# Substitutions in an antibody Fv against an HTH HARE-type domain-containing protein

The target is an HTH HARE-type domain-containing protein from Streptomyces.

Target sequence, possibly a single domain (residues carry no prefix): MRIKDPEYSAAVEAAVEILRKRARQGQTITYGELSAELAAQGFDSVPPYRGVMTYLLKDVCLHRNEDGRAPMLSAIVVNKASREPSEQFSSLARSLPFSRPADWSWRDEQQRVFAQHREG

Starting Fv (heavy chain H:, light chain L:, each numbered sequentially): VH: QVQLQQSGPRLVRPSQTLSLTCAISGDSITSDGVAWSWIRQSPSRGLEWLGRTFVDYRWYNEYAVSVKSRITVNPDTSRNQFTLQLNSVTPEDTALYYCARVSYDEDDPDFYYWGQGTLVTVSS VL: QSALTQPASVSGSPGQSITISCTGTSSDVILFNDVTWYQQHPDKAPKVLLYYVSKRPSGVSSRFSGSKSGNTASLTISGLQAEDQADYHCSSVDPDFGEVFGGGTKLTVL

Predicted starting complex, target first:
């Protein structure tokens, strides 16, 4: 899948809903699991690594969040072994419009995501 | 330790198919978080990624735009190897061809292994 | 199409520090993706020096360091040694073209 493909916007929206469901359950998701859940919905051209995933997750974080103030939803997408977000997430968090400060931690951002989606 | 052993012919005629094999030892072609790639190097174009195959719930194949119409990368799980087929070659396909293992895990200390290289000449 | 630009050559004297740049022609390539640096001696396969911009594999000297700022990644070699004379390549991922390499930089140690 490429950013210019007509199905890309729908894949971004599907990823938002997949991540919101995990956030409501208080659970993280791996890049591989996210790719698999997208494929189950018909988006089988979003590989977990070294493809469009980075850009898709950027657009997920910008979904109804153009000013970057809301919690970054991709903070709950983690590497399988470390259970931490990738270095690309840290780079994204420092970039405009998110502009997270130097003492920012991805752990705090994860907590903000879970708190935003708590059903209780 | 992971090792990649390449094999295949070194001379191919124009319009024929270039075929190379990369045999894997010390790892499985189905290993999670790993891709199996072909890369070539020539004086005129430098290093050029051609394509890759990997499994993550299913097999993925991805190819460089420049060769997409002519290339196939095939995994062979029974022999723990993968192949490159490049159809309709011209002298511009003359290059040193490498296979490589690429890990997508940020914590993998052995995230890139290369085969020994195979110089393929396309000439009549 | 080339997505990454490197200087064709750089030179330095033993003991000096040098920096090799790798700039994306698209503003999104280096900014949002990892960067891998390779060292290649004559007649040998490329060897990974750095991955994820700045991480060193086991066995790679701490004289090699990496950073990025905006759409430019940098490889810095401190305490330059004769053995560092080689070709240096960068790579990253382009959203439309896949894996991309820079044109390579020849380092001469004088």
């Amino acid at each position: 899948m490429r950013i210019k493909d007509p199905e890309y916007s729908a894949a971004v929206e599907a990823a938002v809903e997949i991540l919101r469901k995990r956030a409501r359950q208080g659970q993280t998701i791996t890049y591989g699991e996210l790719s698999a859940e997208l494929a189950a919905q018909g988006f089988d051209s979003v590989p977990p690594y070294r493809g469009v995933m980075t850009y898709l997750l950027k657009d997920v974080c910008l979904h109804r969040n153009e000013d970057g103030r809301a919690p970054m939803l991709s903070a709950i997408v983690v590497n399988k072994a470390s259970r931490e977000p990738s270095e690309q997430f840290s780079s994204l968090a420092r970039s405009l419009p998110f502009s997270r400060p130097a003492d920012w931690s991805w752990r705090d951002e994860q907590q903000r995501v879970f708190a935003q989606h708590r059903e209780g | 330790q992971v090792q990649l052993q390449q094999s295949g012919p070194r001379l191919v005629r124009p319009s024929q198919t270039l075929s190379l094999t990369c045999a894997i030892s010390g790892d499985s072609i189905t290993s999670d978080g790993v891709a199996w790639s072909w890369i070539r190097q020539s004086p005129s174009r430098g290093l050029e990624w051609l394509g890759r195959t990997f499994v993550d719930y299913r097999w993925y194949n991805e190819y460089a735009v420049s060769v997409k119409s002519r290339i196939t990368v095939n995994p062979d799980t029974s022999r723990n190897q993968f192949t490159l087929q490049l159809n309709s070659v011209t002298p511009e396909d003359t290059a040193l061809y490498y296979c490589a293992r690429v890990s997508y895990d940020e914590d993998d200390p052995d995230f890139y292994y290369w085969g020994q290289g195979t110089l393929v000449t396309v000439s009549s | 199409q080339s997505a990454l630009t490197q200087p064709a050559s750089v030179s330095g004297s033993p003991g000096q520090s040098i920096t090799i740049s790798c700039t994306g022609t698209s503003s999104d390539v280096i900014l949002f993706n990892d960067v891998t640096w390779y060292q290649q001696h004559p007649d040998k396969a490329p060897k990974v020096l750095l991955y994820y911009v700045s991480k060193r594999p086991s066995g790679v000297s701490s004289r090699f360091s990496g950073s990025k700022s905006g759409n430019t990644a940098s490889l810095t070699i401190s305490g330059l040694q004769a053995e560092d004379q080689a070709d240096y390549h960068c790579s990253s991922v382009d959203p439309d073209f896949g894996e991309v390499f820079g044109g390579g930089t020849k380092l001469t140690v004088l």

All structures and effects on binding here are model predictions, not laboratory measurements.

## Step 1: H:G33M and H:Y60F

With H:G33M and H:Y60F, the design scores above the starting Fv and becomes the running best. In CDR-H1, glycine only grazes Y49, whereas methionine lies against Y49 and N79. In CDR-H2, H:F60 gives up the tyrosine's hydrogen bond to S35 but touches P48 as well as P47, and H:Y57 now bonds to S35. Broader nonpolar contact may explain the gain, though neither substitution is tested alone.

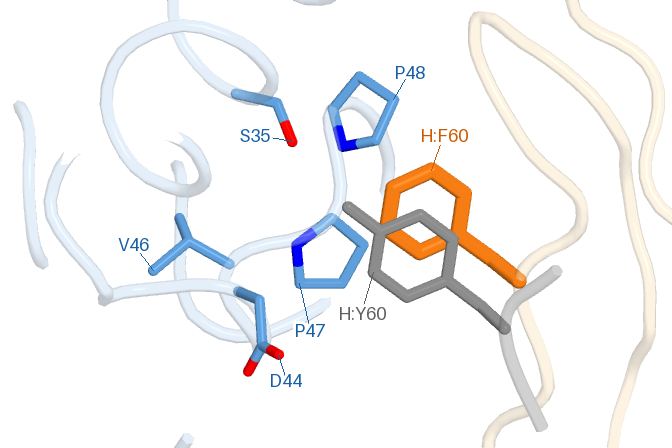
H:Y60F beside S35, P47 and P48, with the old side chain gray, the new one orange and target residues blue. Each close-up shows one of several predicted models, with close polar atoms joined by dashes; the text counts only contacts that most of the models share.

## Step 2: H:R52E and H:R58Y

Predicted affinity decreases sharply with H:R52E and H:R58Y in CDR-H2. Glutamate turns a like-charge approach to R50 into a salt bridge, and tyrosine rests on A36 and A39. However, the arginines' hydrogen bonds to the backbone of R50 and D44 disappear, as do the bonds from H:Y57 to S35. These losses probably outweigh the better charge match.

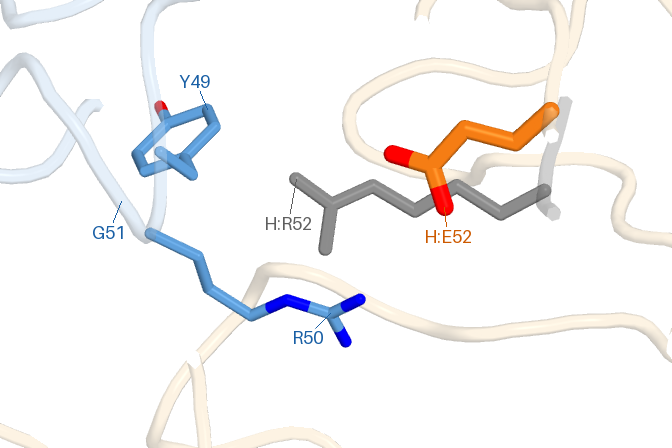
H:R52E with target residues Y49, R50 and G51.

## Step 3: H:Y104L

H:Y104L, in CDR-H3, is predicted to be tolerated but brings no gain, so tyrosine stays. Leucine keeps the contact with Y49 and loses that with R50, suggesting that an aromatic ring is not essential here.

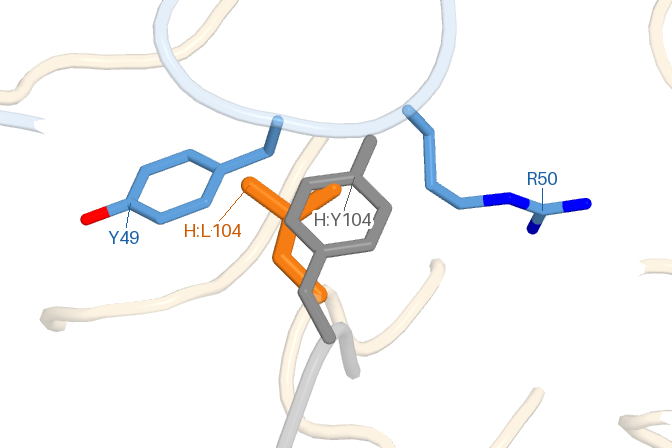
H:Y104L next to Y49 and R50 of the target.

## Step 4: H:V102E

H:V102E is predicted to boost binding and is carried forward. This CDR-H3 valine has no lasting target contact, while glutamate forms a salt bridge with R50, and H:D110 gains one too. An arginine can engage several carboxylates at once. Unlike H:R52E, this substitution supplies one without removing a side chain that already bonds to the target, which may be why it helps.

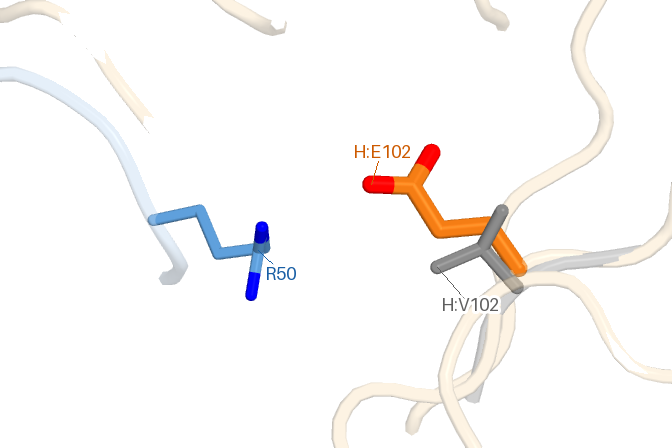
H:V102E and the target's R50.

## Step 5: H:Y104F and H:E106D

Together, H:Y104F and H:E106D are predicted to be advantageous, and both join the running best. Phenylalanine covers Y49 and R50 as tyrosine does. Aspartate, like glutamate, touches S86 and E87 and bonds to the E87 backbone, while remaining near that residue's negative charge. These unchanged CDR-H3 contacts do not explain the gain.

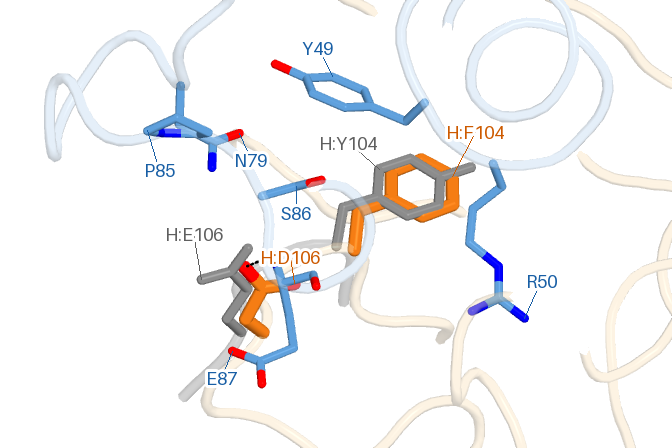
H:Y104F and H:E106D among Y49, R50, S86 and E87.

## Step 6: L:V93P

L:V93P, in CDR-L3, scores level with the running best and is not kept. The valine's backbone hydrogen bond to Y55 gives way to proline contact with R50, while L:D34 gains a salt bridge to R50 and a hydrogen bond to Q88. The exchanges appear to balance.

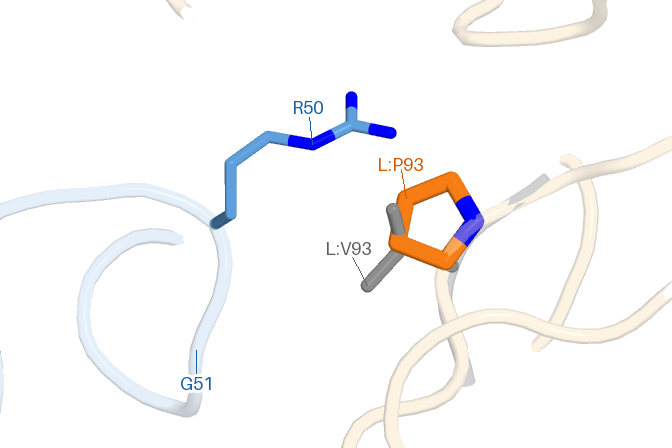
L:V93P near target residues R50 and G51.

## Step 7: L:V29W

Predicted affinity hardly moves with L:V29W in CDR-L1, so valine remains. It only brushes Y55, whereas tryptophan reaches S91 and L92 on a target helix. The added contact brings no evident benefit.

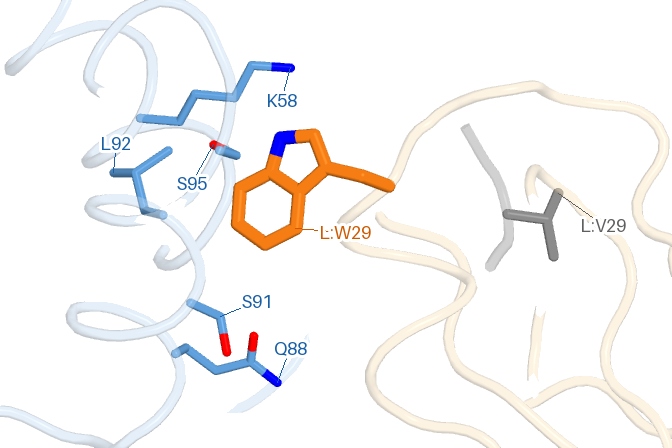
L:V29W near K58, Q88, S91 and L92, with the old binder overlaid on the new pose.

## Step 8: H:V34N and L:P95V

The combination of H:V34N and L:P95V scores below the running best and is dropped. Neither residue at H:34 contacts the target consistently. In CDR-L3, proline sits against I3 and Y55, but valine keeps only Y55, and neighboring L:D96 loses its bond to the I3 backbone and its packing against K4. The rigid proline may position this loop, although an indirect effect of H:V34N remains possible.

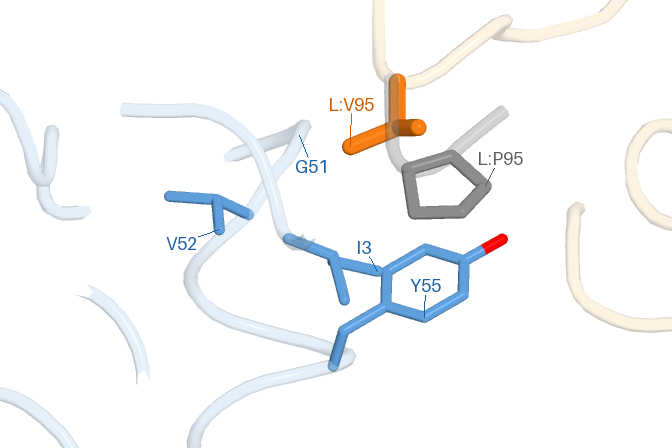
L:P95V with I3, G51, V52 and Y55 of the target.

## Step 9: H:D56E and L:F32N

H:D56E with L:F32N is predicted to diminish binding, and neither is retained. The longer acid in CDR-H2 keeps P48 and adds contacts, including a hydrogen bond to Y49 and a salt bridge with K80. In CDR-L1, phenylalanine spans the helical residues T54, Y55, K58, Q88 and L92, while asparagine offers only a hydrogen bond to Y55. Losing that broad ring contact is the likelier cause.

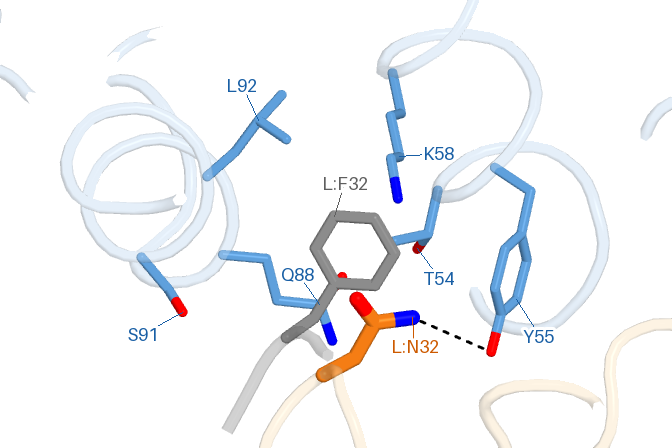
L:F32N amid T54, Y55, K58, Q88 and L92.

## Step 10: H:F104G and L:D34K

Predicted affinity decreases with H:F104G and L:D34K, so the running best stands. Glycine removes the ring that covers Y49 and R50. In CDR-L1, lysine replaces a marginally engaged aspartate and puts positive charge near R50, whose salt bridges to H:D110 and L:E99 vanish. Both lost packing and repulsion could contribute.

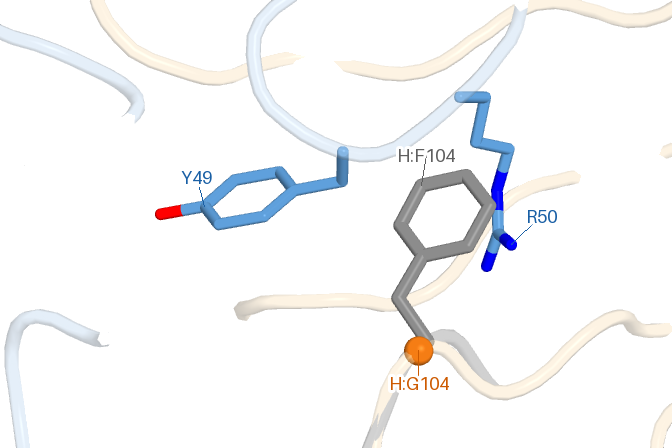
H:F104G beside the target's Y49 and R50.

## Step 11: H:F60N and L:Y52F

The pair H:F60N and L:Y52F is predicted to be severely damaging and is discarded. Asparagine loses the ring's hold on P47 and P48, and H:Y57 disengages from S35. In CDR-L2, L:F52 makes fuller contact with E87 than tyrosine does. Aromatic rings stack well on prolines, so the heavy-chain loss is the more plausible explanation.

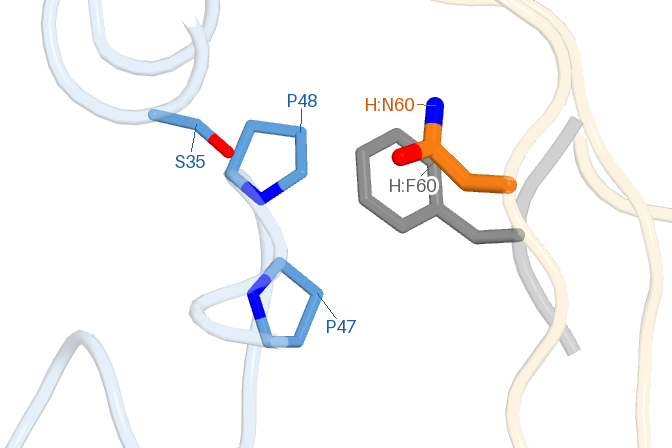
H:F60N with target residues S35, P47 and P48.

## Step 12: H:F54V and L:L31N

A design carrying H:F54V and L:L31N scores below the running best and is set aside. At H:54 in CDR-H2, contact shifts from P48 to Y49. In CDR-L1, asparagine loses the leucine's packing against K58. Each substitution removes nonpolar surface, and either could be responsible.

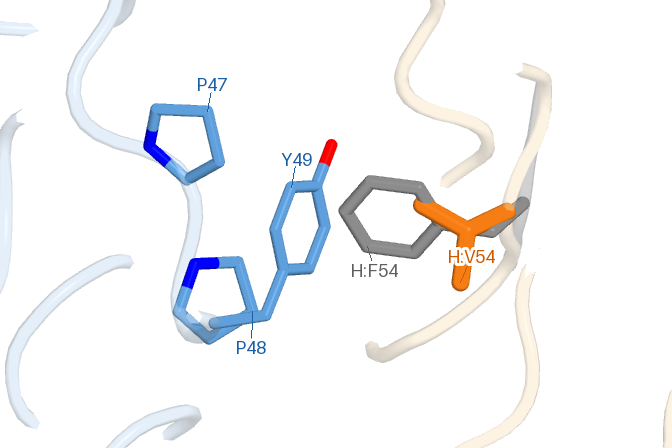
H:F54V alongside P47, P48 and Y49.

## Step 13: H:M33F and L:V93M

H:M33F and L:V93M are predicted to be tolerated together, without an advantage, and are not adopted. Phenylalanine retains Y49 and adds A81. L:M93 trades the backbone bond to Y55 for contact with R50 and T54. Elsewhere, H:D56 gains a hydrogen bond to Y49 as L:D96 loses one to I3, so gains and losses may cancel.

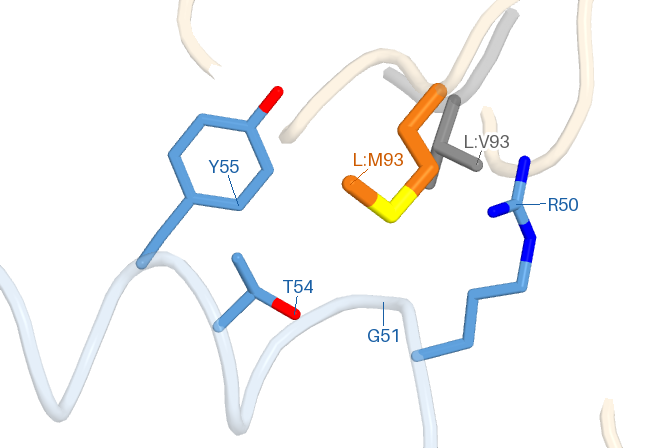
L:V93M near R50, G51, T54 and Y55.

## Step 14: H:F54T and L:P95E

With H:F54T and L:P95E, the design scores far below the running best and is rejected. Threonine loses P48 and finds no stable partner. Glutamate forms salt bridges with R2 and K4 but forfeits the proline's packing against I3 and Y55. L:F32 also leaves Y55, and H:E62 leaves P47. The new charge pairs apparently cannot repay this wider loss of fit.

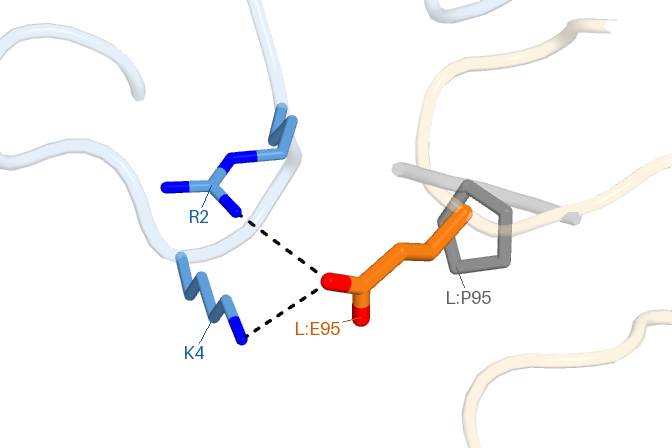
L:P95E with R2 and K4, the old binder superimposed on the new pose.

## The design with H:G33M, H:Y60F, H:V102E, H:Y104F and H:E106D

The overall best is the design from step 5. It scores far above the starting Fv, and its interface is predicted with confidence.

Final sequences: VH: QVQLQQSGPRLVRPSQTLSLTCAISGDSITSDMVAWSWIRQSPSRGLEWLGRTFVDYRWFNEYAVSVKSRITVNPDTSRNQFTLQLNSVTPEDTALYYCARESFDDDDPDFYYWGQGTLVTVSS VL: QSALTQPASVSGSPGQSITISCTGTSSDVILFNDVTWYQQHPDKAPKVLLYYVSKRPSGVSSRFSGSKSGNTASLTISGLQAEDQADYHCSSVDPDFGEVFGGGTKLTVL

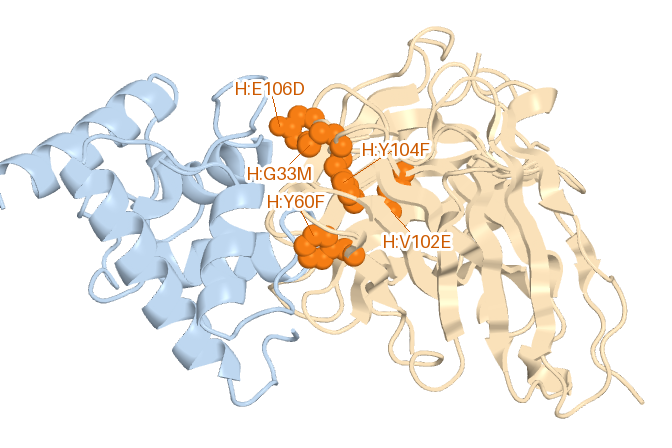
The whole final complex, with the target pale blue, the binder pale orange and side chains that differ from the start as orange spheres.

## What this target wants from a binder

The predictions favor acidic side chains around R50, at H:E102, H:D110 and L:E99. Of the retained substitutions, only H:V102E has its benefit isolated. They also favor a sizeable hydrophobic residue against Y49 at both H:33 and H:104, with some freedom in its identity.

Paired substitutions suggest a preference for aromatic rings at H:54 and H:60 over the P47–P48 patch, for L:L31 and L:F32 against the helical surface, and for proline at L:95. The hydrogen bonds of H:R52, H:R58 and H:Y57 also seem worth preserving: H:Y57 loses its bond to the S35 backbone in every large predicted decline.

The predictions disfavor designs that replace these packing residues with small or polar ones, or that add positive charge near R50. A new salt bridge looks most useful where it displaces no established contact at its own position, and extra bulk at L:29 or L:93 shows no predicted advantage.